Adapting a minibinder to a HicB family protein

The target, a HicB family protein from Gammaproteobacteria and a predicted nuclease of the RNase H fold, offers a site of mixed chemistry. Acidic glutamates lie among the nonpolar side chains of a helix, next to a loop and a strand with accessible backbone. A binder has to cover the greasy parts while leaving the charged and polar groups either a partner or access to water.

Target sequence: MKYPVMIKTVSDGYECSAPDIVGCMVLASGIESGLDKLEIAVEEHLQILAEYGESIPRASNIDTQRVNHPSPAIVWAVIDIDITPFLGKSHKINVTLPELLIKKIDDCVSRNSNYTTRSGFIAQACINELTKKTYD

Starting binder, 69 residues: NNLRASARRALQNSLRHARIALEEDGDIEEAEEILAQVLRLLAKRDPSFATIPPSDPDALDRIEAYVNQ

Predicted structure:
């Protein structure tokens, strides 16, 4: 999931925060190290939300965030977080899919080391659809 | 308290952010939003936290004392 990041220059470096993830902020001497630290802080925060039975915050559109935070002093970035570990326990379900679609999924899984199983591919596709922005 | 080390670290980070928002930036609304989330998380395991309003002037210090036990 691609979270917008707000980067503010402060007296001794940078303050990096994710507006969609309340209370998640880091301080760093450089932008790149700040983004690295923020990625770790976001993953730790999402782990707590999952442990306490909370929903994972939806990533907002970065253009919407820029409108809501119009300061020219803010530098905007995006971090890509794998939220799969924070979605809770897996449950077995039965689904019916078109035969050619199943074959295309299996071909993709066998060719791409980023997907280990058919169910892994389907789970990632569902995550992508659920995090899909609206039109306009 | 029964906080795991990772939970303690993430809550401590949120509380640090809330204190900066309140004391350095004067952003009461941001501080209260952070405290409301922390209180809601803590209330899932200790219902006494559900009775603390995020606007309570002592809320930050009380939560911080609990988290740092």
């Amino acid at each position: 999931m691609k979270y917008p990041v707000m980067i503010k220059t402060v007296s001794d470096g940078y303050e990096c925060s994710a507006p969609d993830i309340v209370g998640c902020m880091v301080l760093a001497s450089g932008i790149e190290s700040g983004l690295d630290k923020l990625e770790i802080a976001v993953e730790e925060h999402l782990q707590i939300l999952a442990e306490y039975g909370e929903s994972i915050p939806r990533a907002s559109n970065i253009d919407t965030q820029r409108v809501n935070h119009p300061s020219p002093a803010i530098v905007w970035a995006v971090i890509d977080i794998d939220i799969t570990p924070f979605l809770g326990k897996s449950h077995k379900i039965n689904v019916t899919l078109p035969e050619l679609l199943i074959k295309k999924i299996d071909d993709c899984v066998s060719r791409n080391s980023n997907y280990t199983t058919r169910s892994g591919f389907i789970a990632q596709a569902c995550i992508n659809e659920l995090t899909k922005k609206t039109y306009d | 308290n029964n906080l795991r080390a990772s939970a303690r670290r993430a809550l401590q980070n949120s509380l640090r952010h809330a204190r900066i928002a309140l004391e350095e930036d004067g952003d009461i609304e941001e501080a209260e939003e952070i405290l409301a989330q922390v209180l809601r998380l803590l209330a899932k395991r200790d219902p006494s936290f559900a009775t603390i309003p995020p606007s309570d002037p002592d809320a930050l210090d009380r939560i911080e004392a609990y988290v740092n036990q």

All structures and binding outcomes here are computed predictions, and none has been measured in an experiment.

In the starting model, binder helix 1 runs past target Gly23, Met25, Glu44 and Ile48, while helix 2 meets target Val22, Gly23, His45, Leu49, Tyr52 and Glu54. Each mutant is made from the running best, initially the starting design, and is compared with it. Changes are always in the binder, and target residues are marked as such.

1. S14N, in helix 1, scores far below the starting design. Ser14 sits against target Gly23 and hydrogen bonds to its backbone, whereas with asparagine the binder cannot be placed reliably. Glycine lets a partner approach very closely, so there is probably too little room for a larger side chain, even a polar one.

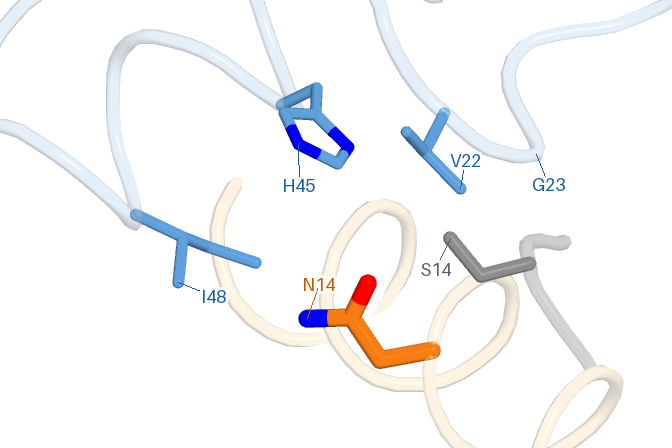
S14N beside target Val22, Gly23, His45 and Ile48, with the old side chain in gray, the new one in orange and the target's residues in blue. Only one of the repeated predictions is pictured each time, with dashes for its possible hydrogen bonds; only those that persist from model to model count as bonds in the text.

2. R45Y, in helix 2, is predicted to be strongly deleterious. Arg45 lies against target Tyr52, and the mutant has no dependable bound arrangement. A flexible, positive side chain may suit this ring and its acidic neighbours better than a second rigid ring does.

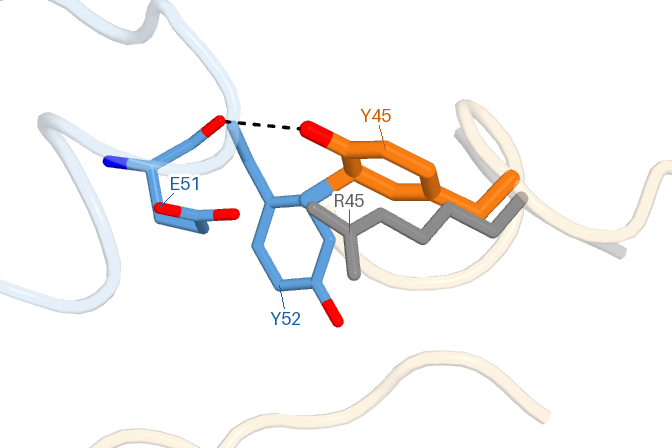
R45Y with target Glu51 and Tyr52.

3. With A10Q in helix 1, the design scores below the running best. The methyl group of Ala10 nestles against target Glu44 and Ile48. Glutamine leaves the binder's placement uncertain, perhaps because its long side chain is hard to accommodate where the helices meet.

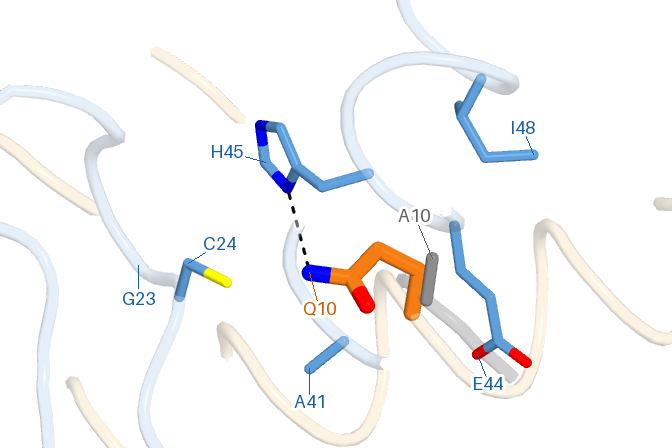
A10Q among target residues including Glu44, His45 and Ile48.

4. The helix 2 change E33Y is predicted to be deleterious. Tyrosine rests on target Val22 just as glutamate does. Elsewhere, Arg9 gains packing with target Glu44 and Ala10 with target His45, but Gln37 loses its hydrogen bond to that histidine. The lost bond may outweigh the added packing.

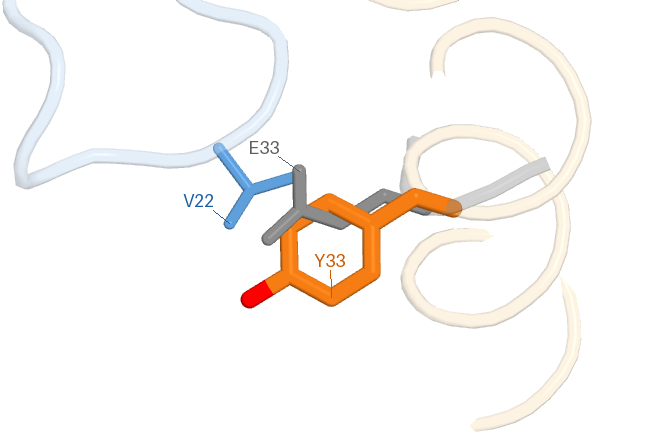
E33Y next to target Val22.

5. L3Q, in the loop before helix 1, joins A7Q and A10P in the helix, and the mutant scores below the running best. Gln3 gives up a faint contact with target Tyr52. Gln7 keeps alanine's contact with target Ile48 and adds a hydrogen bond to target Glu51, while Pro10 touches the same residues as Ala10. These contacts hardly explain the decline. Proline may strain the helix, but its effect is not isolated.

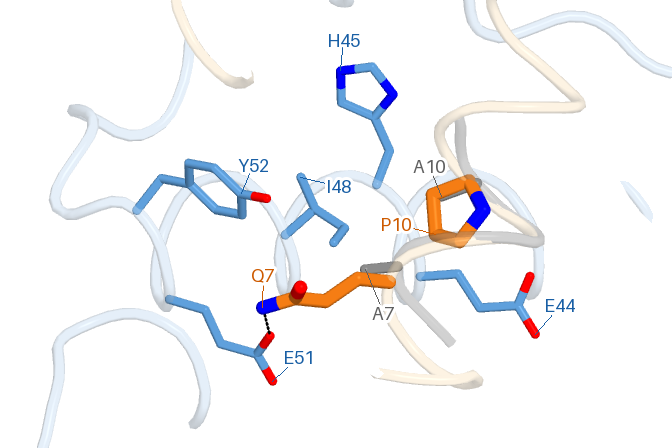
A10P and A7Q facing target Glu44, Ile48, Glu51 and Tyr52.

6. L11T, in helix 1, scores far below the running best. Leu11 only grazes target Ile48, yet with threonine no convincing complex forms in the model. Threonine is shorter, more polar and less comfortable in a helix, so the loss may reflect missing nonpolar bulk or a less stable helix.

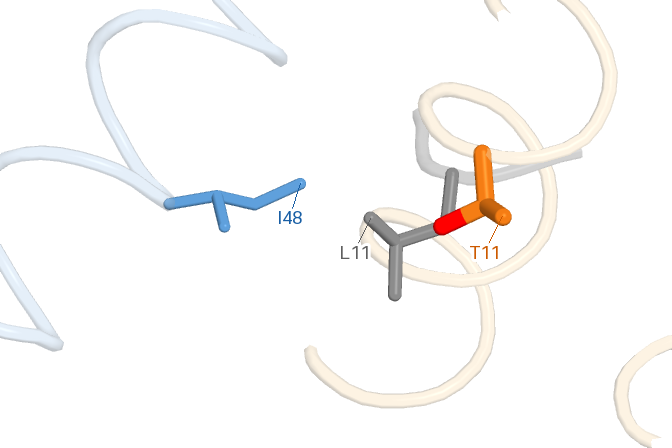
L11T near target Ile48.

7. L11F, at the same position, scores above the running best and is carried forward. Where leucine barely reaches target Ile48, phenylalanine packs against both it and target Tyr52. Arg9 also gains packing with target Glu44, although Ala7 eases away from target Ile48. The larger ring plausibly fills space that leucine leaves open.

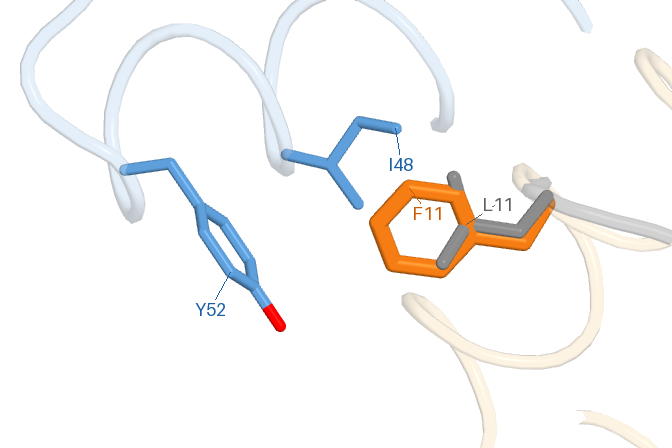
L11F with target Ile48 and Tyr52.

8. N13R, in helix 1, is predicted to be beneficial and joins the running best. Asn13 hydrogen bonds to the backbone of target Met25. Arginine instead lies against target Ala41 and forms a salt bridge with target Glu44, while packing against that glutamate passes from Arg9 to Ser6. Reach and positive charge seem to be worth more here than the backbone bond.

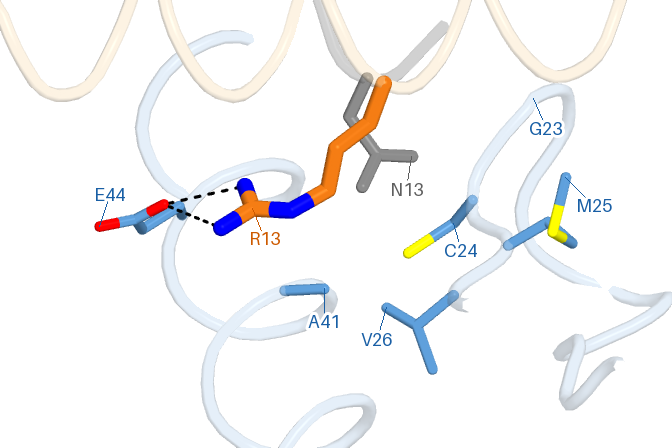
N13R among target residues including Met25, Ala41 and Glu44.

9. I63L, in helix 4, is predicted to be neutral, and the running best stays as it is. Neither side chain has a lasting contact with the target, and although Ser6 loses its packing with target Glu44, there is no evident cost. That fits a conservative swap away from the interface.

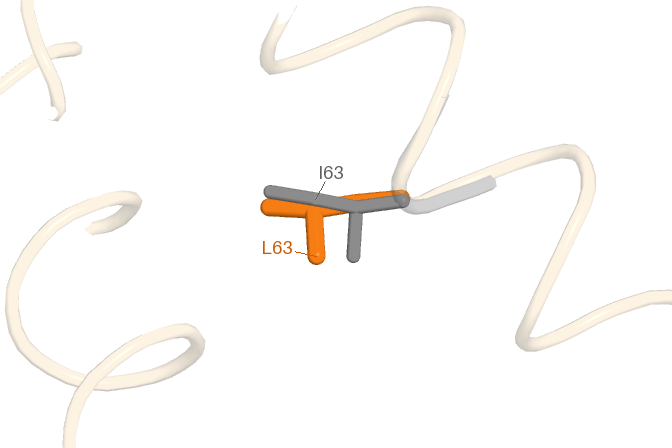
I63L, with no target residue close enough to be drawn.

10. H17Y and A21L in helix 1, together with I63L, score above the running best, and all three are kept. Tyr17 covers target Gly23 and Met25 as histidine does, and positions 21 and 63 still make no steady contact. Arg13 gains packing with target Met25, while Ser6 loses it with target Glu44. Since I63L alone is neutral, the larger ring at 17 or a helix steadied by Leu21 may be responsible, but the two cannot be separated.

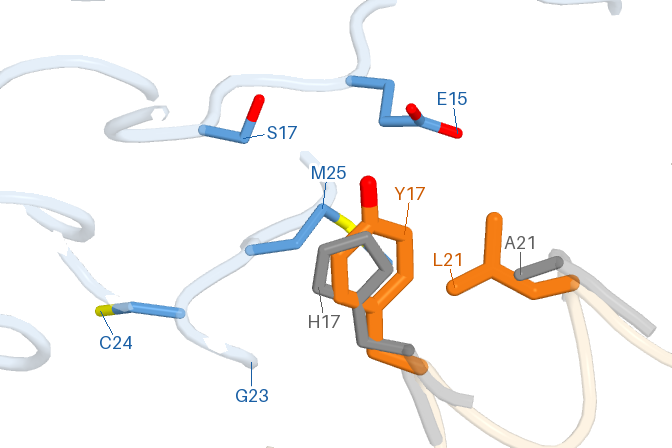
H17Y and A21L with target residues including Gly23, Cys24 and Met25.

11. S14F is predicted to be highly deleterious. The ring touches target Val22, Gly23 and His45 but cannot make serine's backbone hydrogen bond. Ala10 comes away from target Glu44 and Ile48, and Gln37 loses its bond to target His45, although Arg45 gains a salt bridge with target Glu51. As with asparagine, size is the likely trouble: a bulky group can make contacts of its own while prying its neighbours loose.

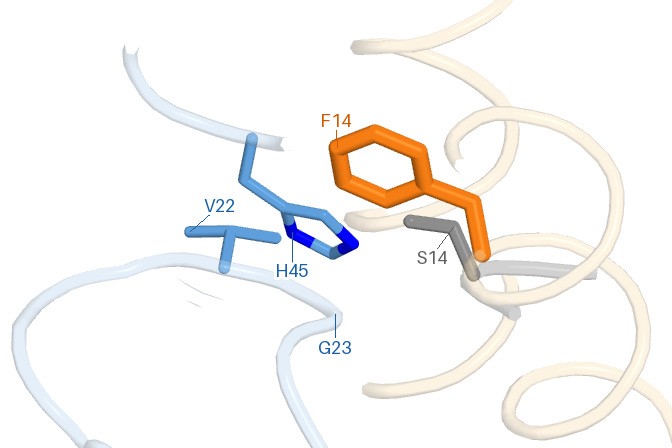
S14F beside target Val22, Gly23 and His45.

12. The mutant combining R4M, R9Y and F11Y scores far below the running best. Salt bridges disappear between loop residue Arg4 and target Glu51, and between helix 1 residue Arg9 and target Glu44. Tyr11 trades phenylalanine's packing for a hydrogen bond to target Tyr52, and Ala10, Lys44 and Arg45 also lose contacts. Removing positive charge opposite an acidic surface is a plausible cause, though this mutant cannot apportion the blame.

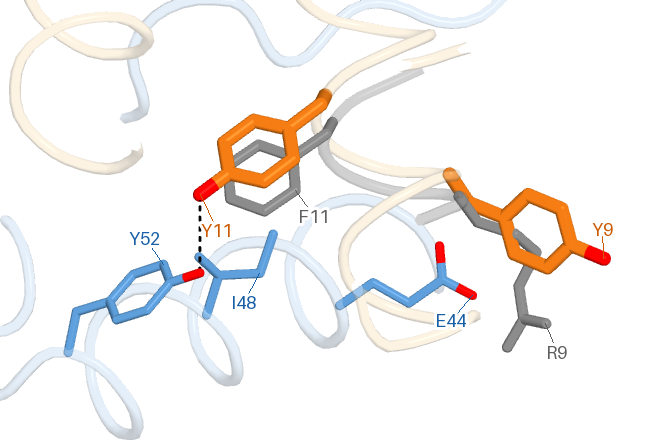
F11Y and R9Y facing target Glu44, Ile48 and Tyr52.

13. For R45F, the predicted effect is strongly deleterious. In the running best, Arg45 both leans on target Tyr52 and hydrogen bonds to the backbone of target Glu51. Phenylalanine preserves only the packing. Taken with R45Y, this suggests that an aromatic ring cannot stand in for arginine's charged, hydrogen-bonding tip.

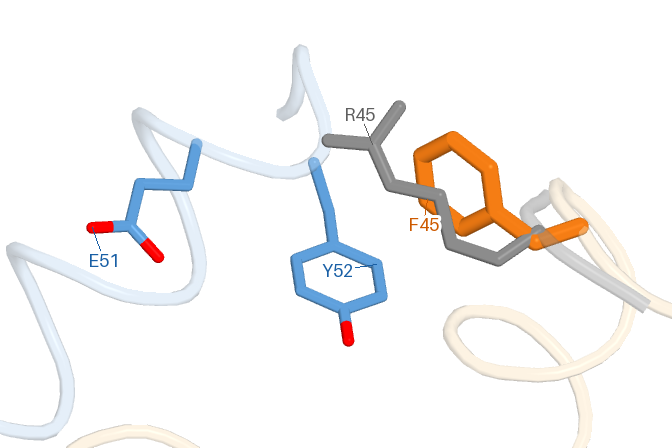
R45F with target Glu51 and Tyr52.

14. A7E and R13S in helix 1, with I34V in helix 2, score far below the running best. Ser13 bonds to the backbone of target Met25 but lacks arginine's packing and its salt bridge with target Glu44. Glu7 gains packing with target Ile48 and Tyr52, and both it and Arg45 hydrogen bond to that tyrosine. Val34 keeps isoleucine's contacts with target Val22 and Gly23. Meanwhile Ala10 and Phe11 lose their hold on target Ile48. The losses along helix 1 probably dominate, though no change is tested alone.

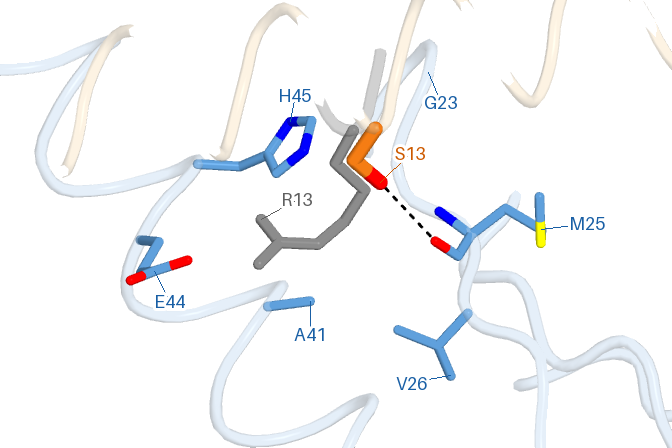
R13S among target residues including Met25, Ala41 and Glu44.

15. Together, L3M, S6K and A10N are predicted to be neutral, and none is kept. Met3 makes no lasting contact. In helix 1, Lys6 packs against target Glu44, which serine only brushes, and hydrogen bonds to target Gln47. Asn10 stays on target Ile48 and exchanges target Glu44 for packing and a hydrogen bond with target His45. These gains may be cancelled as Phe11 leaves target Ile48 and Arg13 leaves target Met25.

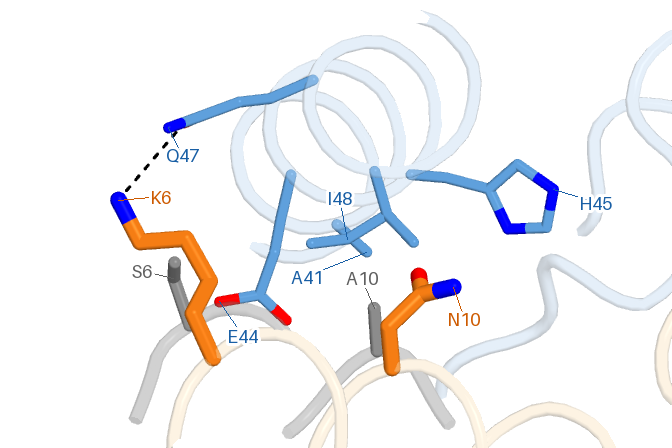
A10N and S6K with target Glu44, His45, Gln47 and Ile48.

16. Together, L3F, A7L and A10H score far below the running best. Phe3 finds no steady partner, Leu7 settles on target Ile48 and Tyr52, and His10 makes the same kinds of contact as Asn10. However, Phe11 loses both its packing partners, and Ser14 no longer packs against target Gly23. The added bulk at 7 and 10 may displace more valuable contacts than it supplies.

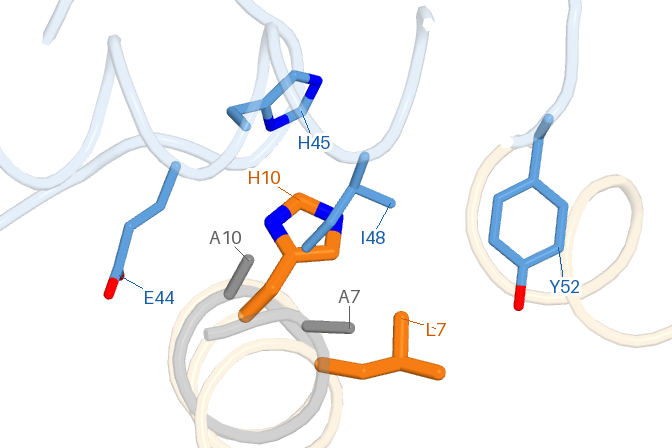
A10H and A7L facing target Glu44, His45, Ile48 and Tyr52.

17. R13E is predicted to be severely deleterious. Arginine's packing and salt bridge give way to a negative charge close to target Glu44, and Ala10 also loses contact with that residue. Repulsion is the likely explanation, consistent with arginine improving on uncharged asparagine at this position.

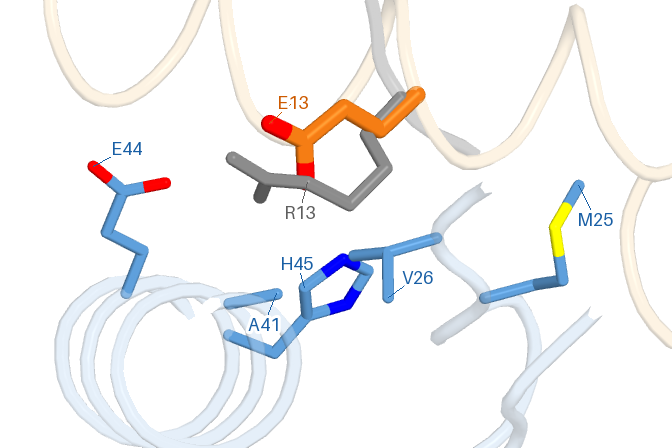
R13E among target residues including Met25, Ala41 and Glu44.

18. F11Y alone scores about level with the running best and is not adopted. Tyr11 keeps the packing with target Ile48 but not with target Tyr52. Nearby contacts reshuffle: for example, Ala7 and Leu41 gain target Ile48 as Ala10 loses it. Either ring seems to provide enough bulk, which suggests that the decline in mutant 12 involves R4M, R9Y or both.

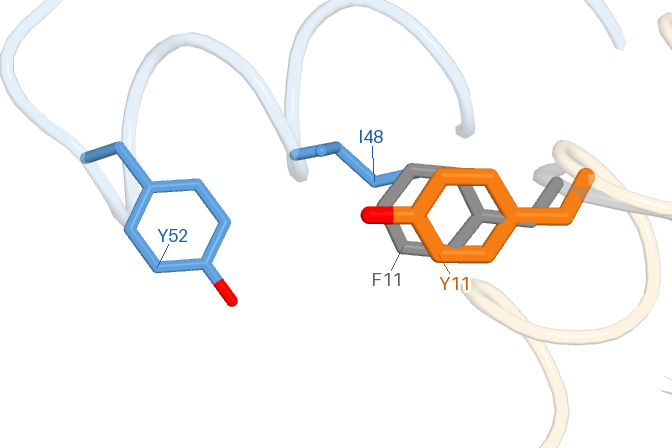
F11Y with target Ile48 and Tyr52.

The overall best design is mutant 10, carrying L11F, N13R, H17Y, A21L and I63L. It scores far above the starting design, and its interface is predicted with confidence.

Final sequence: NNLRASARRAFQRSLRYARILLEEDGDIEEAEEILAQVLRLLAKRDPSFATIPPSDPDALDRLEAYVNQ

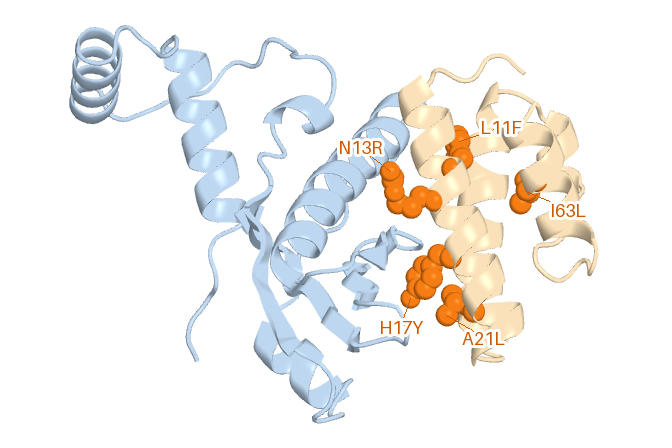
The whole final complex, with the target in pale blue, the binder in pale orange and the side chains that differ from the start as orange spheres.

The predictions favor a binder that surrounds close nonpolar packing with positive charge. Position 11 does best with an aromatic ring near target Ile48 and Tyr52, position 13 with arginine reaching target Glu44, and position 45 with arginine beside target Glu51 and Tyr52. Arg4 and Arg9 add salt bridges to target Glu51 and Glu44, and Tyr17 covers target Gly23 and Met25, though these are tested only in combinations. In helix 2, Glu33, Ile34 and Gln37 meet target Val22, with Gln37 also bonding to target His45. Leu41 rests on target Leu49 and Tyr52, while Arg40 and Lys44 pair with target Glu54.

Where the chains come close, the predictions favor small residues: serine at 14 against the backbone of target Gly23, and alanine at 10, although asparagine is tolerated there in one combination. They disfavor larger side chains at 14, threonine at 11, negative charge at 13, tyrosine at 33 and aromatic rings at 45, along with added bulk that makes new contacts at the expense of established ones.